# Nanobody variants against bacterial arsenate reductase

Target, bacterial arsenate reductase: MTVSILHNPRCSKSRATLALLDEHDVKVDVILYLEDTPSVDELKSIISKLGIEAHELIRFNESVAGDLGIKTTDERSQQEWIELMVNNPILIERPVVISSDKAAIGRPPENVLDII

Starting nanobody (numbered sequentially, not by an antibody scheme): EVQLVESGGGVVQPGGSLRLSCAASGFTFSENFMSWVRQAPGKGPEWVSSILRVEGQALYADSVKGRFTISRDNSKNTLYLQMNSLRPEDTALYYCARDPSSASDDFFDYSSQGTLVTVSS

The predicted pose of the binder on its target:
Amino acid sequence: MTVSILHNPRCSKSRATLALLDEHDVKVDVILYLEDTPSVDELKSIISKLGIEAHELIRFNESVAGDLGIKTTDERSQQEWIELMVNNPILIERPVVISSDKAAIGRPPENVLDII
Amino acid sequence: EVQLVESGGGVVQPGGSLRLSCAASGFTFSENFMSWVRQAPGKGPEWVSSILRVEGQALYADSVKGRFTISRDNSKNTLYLQMNSLRPEDTALYYCARDPSSASDDFFDYSSQGTLVTVSS
């Protein structure tokens, strides 16, 4: 079984999630999303697999969110939120593990065991 | 007790090569995801490379991609970093690290002194 992970090596939960997949003999396609950012269409697909709304994937505590003036109370379209994340990938919550039909956020890392 | 002992650092001219080694003990090396991290003087730690246990998949920071090669020898419990085309900005103290599977707020679990690489121009 092969899954993809949106990975940030500086993030402890991202590292723990990747290690957990590796321990379970899961072949992983690692996407360093800060360098190789998903397209709008790719992120839209990921959000659909997660079963959430786009704003739920945003890290509003990042300094960039303050710089952009965005808040949890903002009401924007799904498309607008997705474009913000693609243009500012540090905003994307990590890690995200993606299978063919499902996705999970590795917070805690064990959440990803439900989709492997 | 987990121990990681780095070696192979030194002083080298720009364009030169070095091979770092990390001898591991106190855990099952072959079952662990391993990383190289470096810290330049006056800067915070920077992830360099990782190697997974599944198929030995290697990951690299953009800054070293194409120049550095991570590898492991599970029979010797040893992690390696082959560094080619070295640049002054590669000057740093280099550590190997075992990345735990459990959640943690720490950047990496360091338990070693590291090995110093100086690229003098």

All structures and effects on binding described here were predicted by computation, and none was measured.

## 1. Phe107→Tyr

Phe107→Tyr increased predicted affinity over the starting nanobody. Phenylalanine had only grazed target Arg15, whereas the tyrosine formed a backbone hydrogen bond to it. Because this bond did not involve the added hydroxyl, the benefit may have come from a shift in the loop. The candidate became the baseline, the best design so far.

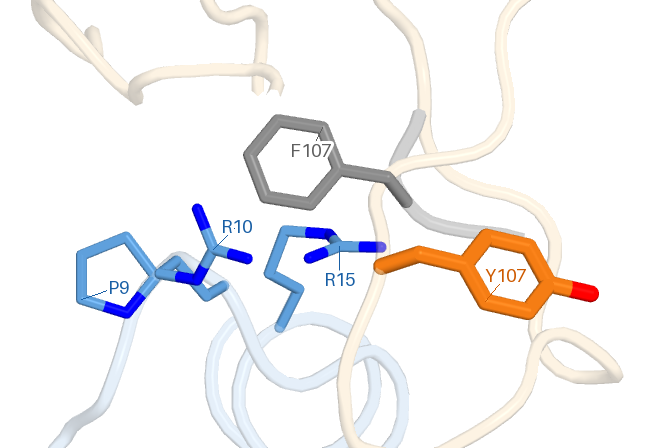
Phe107→Tyr, with the old side chain in gray, the new one in orange, and target Pro9, Arg10 and Arg15 in blue. The close-ups each come from a single predicted structure, whose polar contacts are dashed; some don't hold up in repeat predictions, and the text doesn't count them.

## 2. Glu55→Arg

With Glu55→Arg, predicted affinity decreased sharply. The glutamate had been in light contact with target Lys27, and the mutant could not be placed reliably on the target. Putting a positive charge beside that lysine probably turned attraction into repulsion. Glu55 was retained.

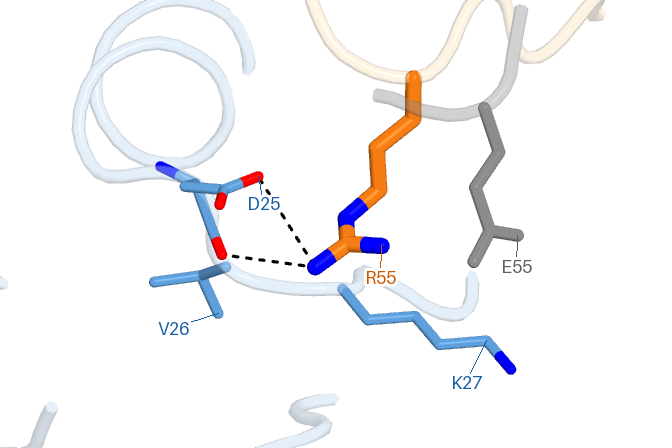
Glu55→Arg beside target Asp25, Val26 and Lys27.

## 3. Pro100→Thr

Pro100→Thr came out ahead in the prediction. Proline had made no consistent contact, while threonine brushed target Ala16, Ala19 and Glu23. Binder Ser101 gained a backbone hydrogen bond to target Glu23, although binder Asp105 lost its salt bridge to target Lys13. Removing the proline ring may have let the loop settle along the target helix. The mutation was carried forward.

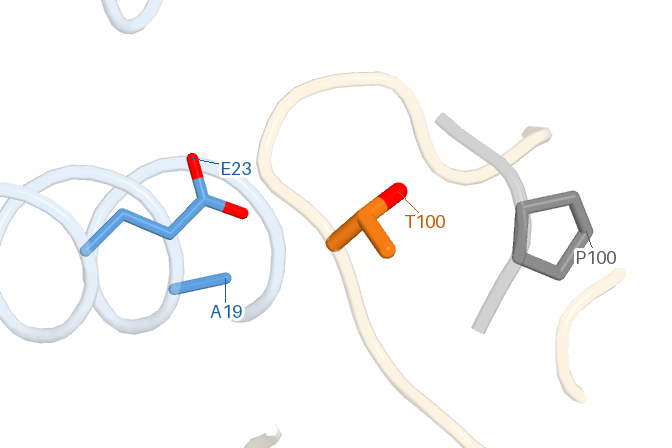
Pro100→Thr near target Ala19 and Glu23, with the previous binder superimposed on the new pose.

## 4. Thr100→Met

The modelled interaction got weaker with Thr100→Met. Methionine made the same glancing contacts with target Ala16, Ala19 and Glu23, so the longer, more hydrophobic side chain added no packing. The contacts did not explain the loss, and threonine stayed.

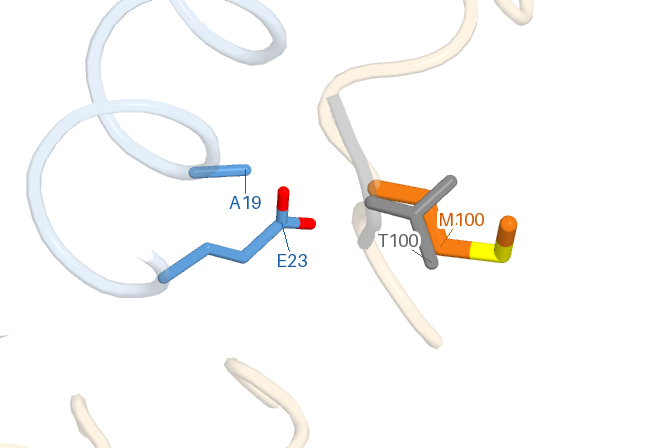
Thr100→Met alongside target Ala19 and Glu23.

## 5. Glu55→Arg

Repeated on the baseline containing Thr100, Glu55→Arg came out far behind in the prediction. Here the glutamate had both packed against target Lys27 and formed a salt bridge with it, and arginine kept only the packing. Binder Arg53 also lost its salt bridge to target Asp25, while binder Phe108 gained contact with target Arg15. Both attempts thus pointed to the value of a negative charge at position 55. The baseline was unchanged.

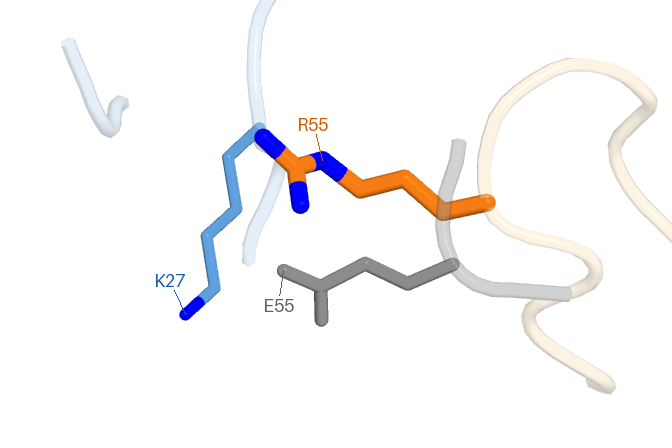
Glu55→Arg next to target Lys27.

## 6. Leu52→Ala

Leu52→Ala was expected to reduce affinity greatly. The leucine had rested against Leu18 on the target helix, and no dependable binding pose emerged with alanine. A methyl group was probably too short to maintain this hydrophobic contact, and the mutation was dropped.

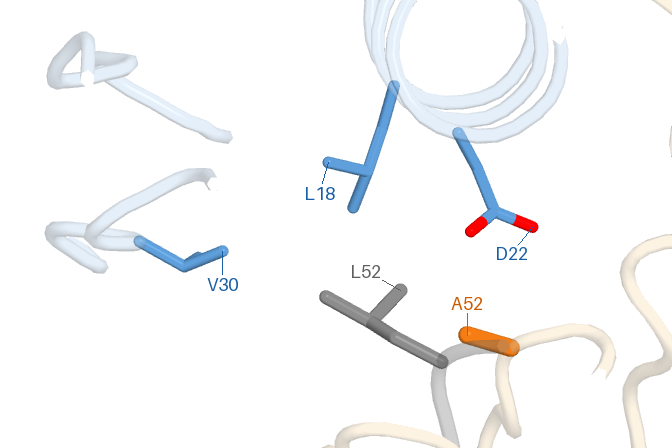
Leu52→Ala with target Leu18, Asp22 and Val30.

## 7. Asp105→Arg

Asp105→Arg made the modelled interaction stronger. Aspartate had packed against target Ser12 and hydrogen-bonded to it. Arginine instead made a backbone hydrogen bond to target Arg15, which also gained packing from binder Phe33. No new salt bridge appeared, and the nearby target Lys13 and Arg15 were themselves positive, so a local rearrangement seemed a likelier cause than charge pairing. This candidate became the baseline.

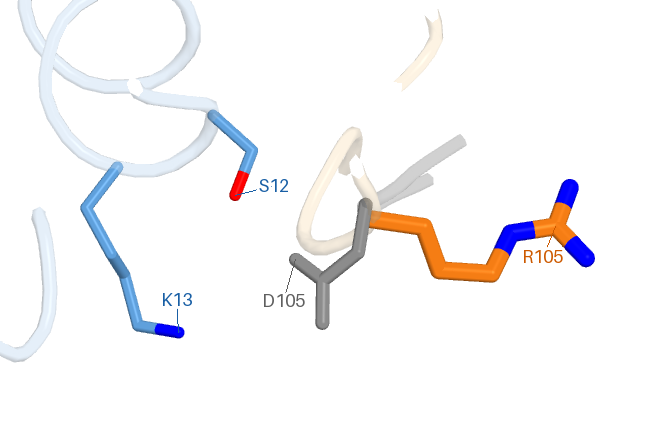
Asp105→Arg near target Ser12 and Lys13.

## 8. Asp99→Val

Predicted affinity was essentially unchanged by Asp99→Val. Valine still lay against target Arg15, but the aspartate's salt bridge was gone, as was the contact between binder Phe33 and that arginine. The salt bridge may have contributed little overall, since pairing two charges also requires stripping water from them. The baseline kept Asp99.

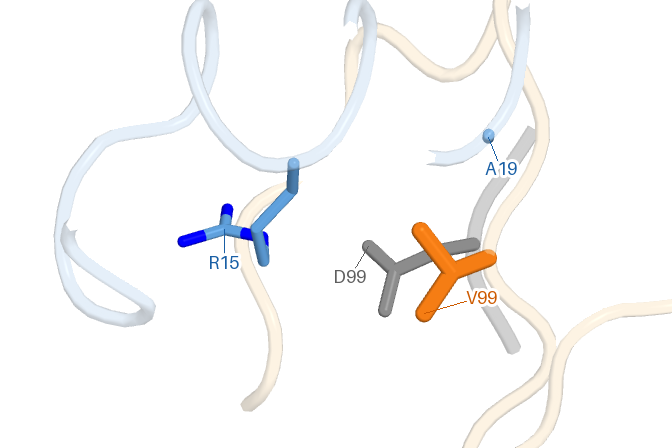
Asp99→Val beside target Arg15 and Ala19.

## 9. Ala103→Leu

Ala103→Leu came out about level with the baseline in the prediction. Both residues only skimmed target Ala16, suggesting a peripheral position with room for a larger side chain but little surface for it to cover. The mutation was not adopted.

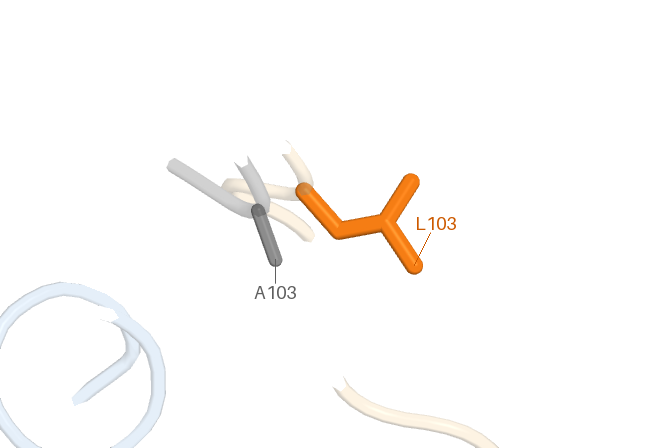
Ala103→Leu, with no target residue close enough to be drawn.

## 10. Arg53→Tyr

Arg53→Tyr caused a large decrease in predicted affinity. The arginine had formed a salt bridge with target Asp25 and two hydrogen bonds with target Asp22, one through its own backbone and one to the target's. The tyrosine variant had no well-defined pose. A rigid, neutral ring presumably could not replace a flexible cation at this acidic patch, and Arg53 remained.

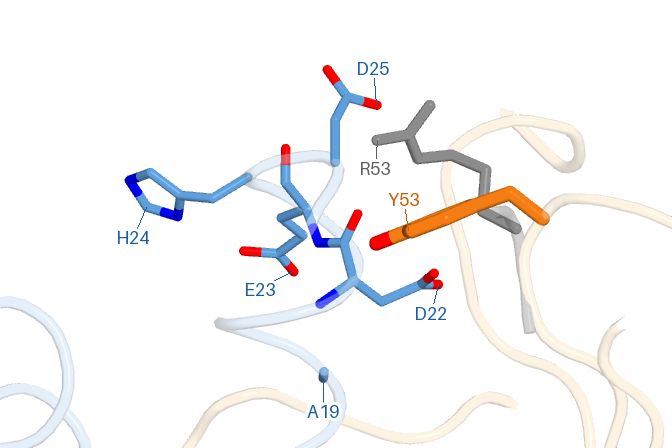
Arg53→Tyr superimposed on the baseline pose, with target Ala19, Asp22, Glu23, His24 and Asp25.

## 11. Tyr107→Asp

Tyr107→Asp was expected to reduce affinity. In this baseline the tyrosine packed against target Arg15, whereas aspartate made a backbone hydrogen bond to it and, despite its charge, no salt bridge. Aromatic surface therefore appeared to suit this site better than a short acid, and a backbone bond alone seemed insufficient. Tyrosine was kept.

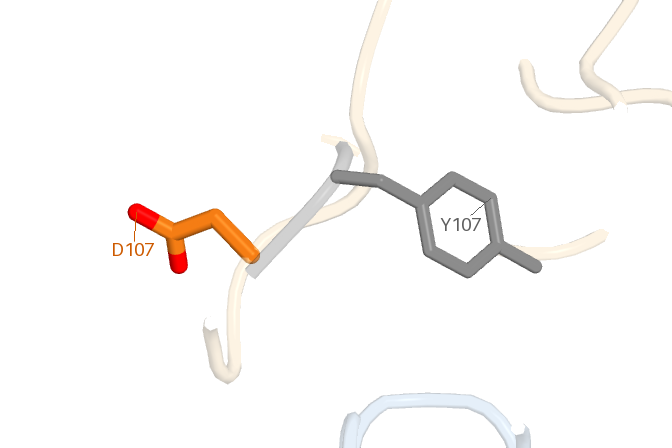
Tyr107→Asp, with the previous binder superimposed on the new pose and no target residue near enough to be drawn.

## 12. Phe33→Asp

The modelled interaction became much weaker with Phe33→Asp. The phenylalanine had covered target Arg15, Leu18 and Ala19, and the mutant's placement was uncertain. Aspartate removed the ring and would have set a charge against a largely nonpolar patch of helix, a likely source of the penalty. The candidate was set aside.

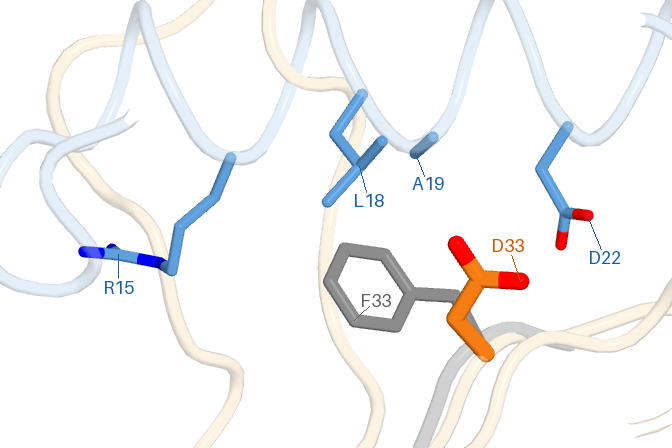
Phe33→Asp superimposed on the baseline pose, with target Arg15, Leu18, Ala19 and Asp22.

## 13. Val54→Pro

Val54→Pro fell far behind in the prediction. Valine had made a backbone hydrogen bond to target Asp22 and packed against Asp22, Asp25 and Lys27, but proline held no stable contact. Binder Glu55 lost its packing against target Lys27, although binder Arg53 gained some against target Glu23. Proline's missing amide hydrogen and restricted backbone may both have disturbed this loop. Valine stayed.

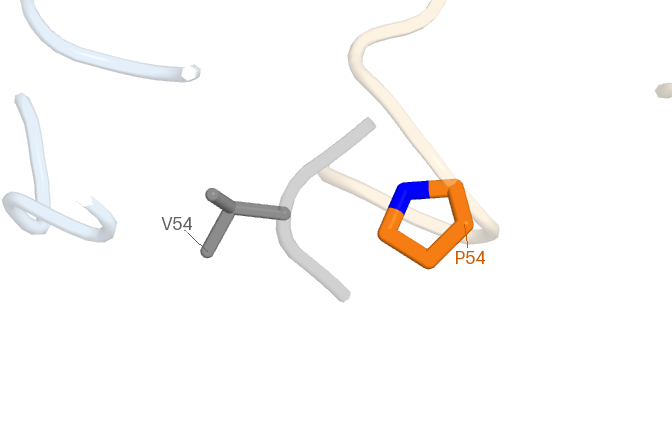
Val54→Pro, with the previous binder overlaid on the new pose and no target residue within drawing distance.

## 14. Val54→Ile

Val54→Ile left predicted affinity about the same. Isoleucine preserved the backbone hydrogen bond to target Asp22 and the packing against Asp22 and Asp25, while touching target Val26 in place of Lys27. Binder Glu55 again lost its packing against Lys27, so that loss alone seemed tolerable. A second β-branched, nonpolar residue evidently fitted, but the baseline retained valine.

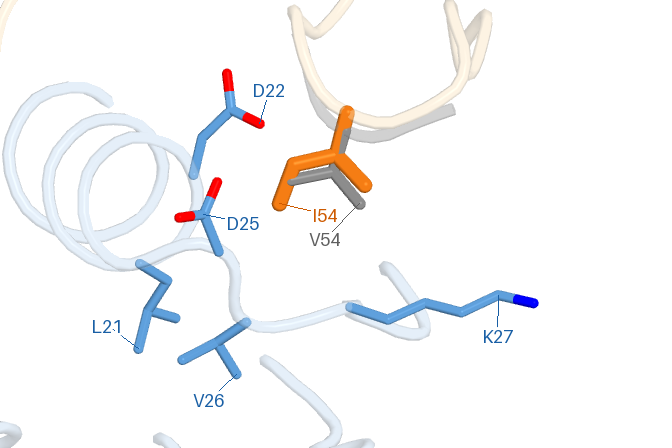
Val54→Ile among target Leu21, Asp22, Asp25, Val26 and Lys27.

## 15. Ala103→Pro

Predicted affinity decreased with Ala103→Pro. The marginal contact with target Ala16 persisted, but binder Phe33 no longer packed against target Arg15. That contact had also vanished with Asp99→Val at no evident cost, making it an incomplete explanation. Since leucine was tolerated at position 103, backbone restriction was a more plausible cause than size. Alanine was retained.

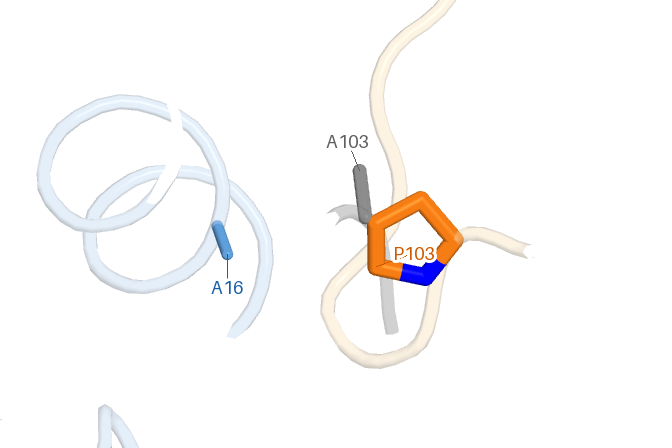
Ala103→Pro near target Ala16.

## 16. Val54→Lys

Val54→Lys weakened the modelled interaction. Despite the nearby target Asp22 and Asp25, lysine made no lasting contact, giving up the valine's packing and backbone hydrogen bond. Binder Glu55 also lost both its packing and its salt bridge with target Lys27. Together with the proline and isoleucine results, this suggested that a compact, β-branched shape mattered more here than complementary charge. The mutation was not carried forward.

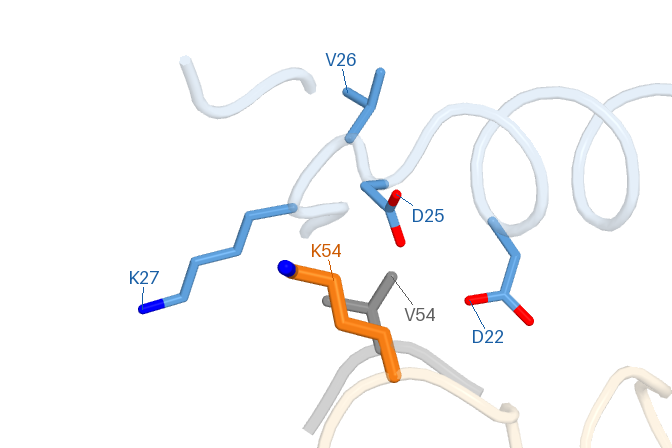
Val54→Lys beside target Asp22, Asp25, Val26 and Lys27.

## Final design

The best design was candidate 7, which combined Phe107→Tyr, Pro100→Thr and Asp105→Arg. It came out far ahead of the starting nanobody in the prediction, and its interface was modelled with confidence.

Final sequence: EVQLVESGGGVVQPGGSLRLSCAASGFTFSENFMSWVRQAPGKGPEWVSSILRVEGQALYADSVKGRFTISRDNSKNTLYLQMNSLRPEDTALYYCARDTSSASRDYFDYSSQGTLVTVSS

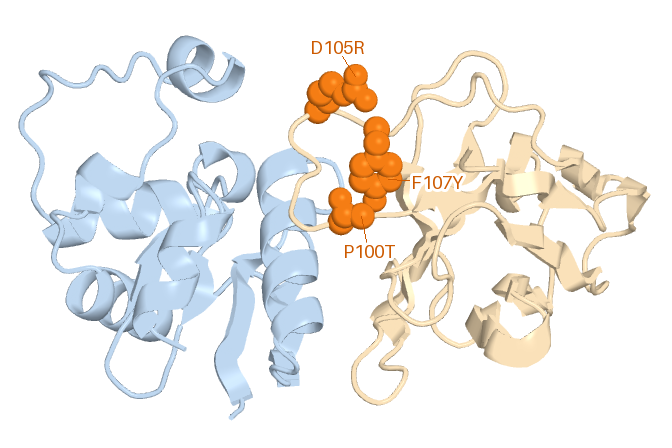
The final complex, with the target in pale blue, the binder in pale orange, and the side chains that differ from the start as orange spheres.

## What the predictions favored

The predictions favored large hydrophobic side chains at binder positions 33 and 52, where phenylalanine and leucine covered the target helix around Leu18. Next to these, they favored matched charges, with binder Arg53 facing target Asp22 and Asp25 and binder Glu55 facing target Lys27. Valine or isoleucine at position 54 maintained the backbone hydrogen bond to target Asp22.

Along the binder loop facing the helix near target Arg15, the preferred residues were threonine at 100, arginine at 105 and tyrosine at 107, each of which arrived with a new backbone hydrogen bond. Position 99 tolerated valine and position 103 leucine. Binder Pro45, Trp47, Gln57, Leu59, Asp62, Ser101 and Phe108 also contacted the target but were not varied, so their preferences remained unknown.

The changes most clearly to avoid, given their large predicted costs, were an acid at 33, truncation at 52, an aromatic in place of the cation at 53, proline at 54 and charge reversal at 55. Lysine at 54, methionine at 100, proline at 100 or 103, and aspartate at 107 were also disfavored, though less severely.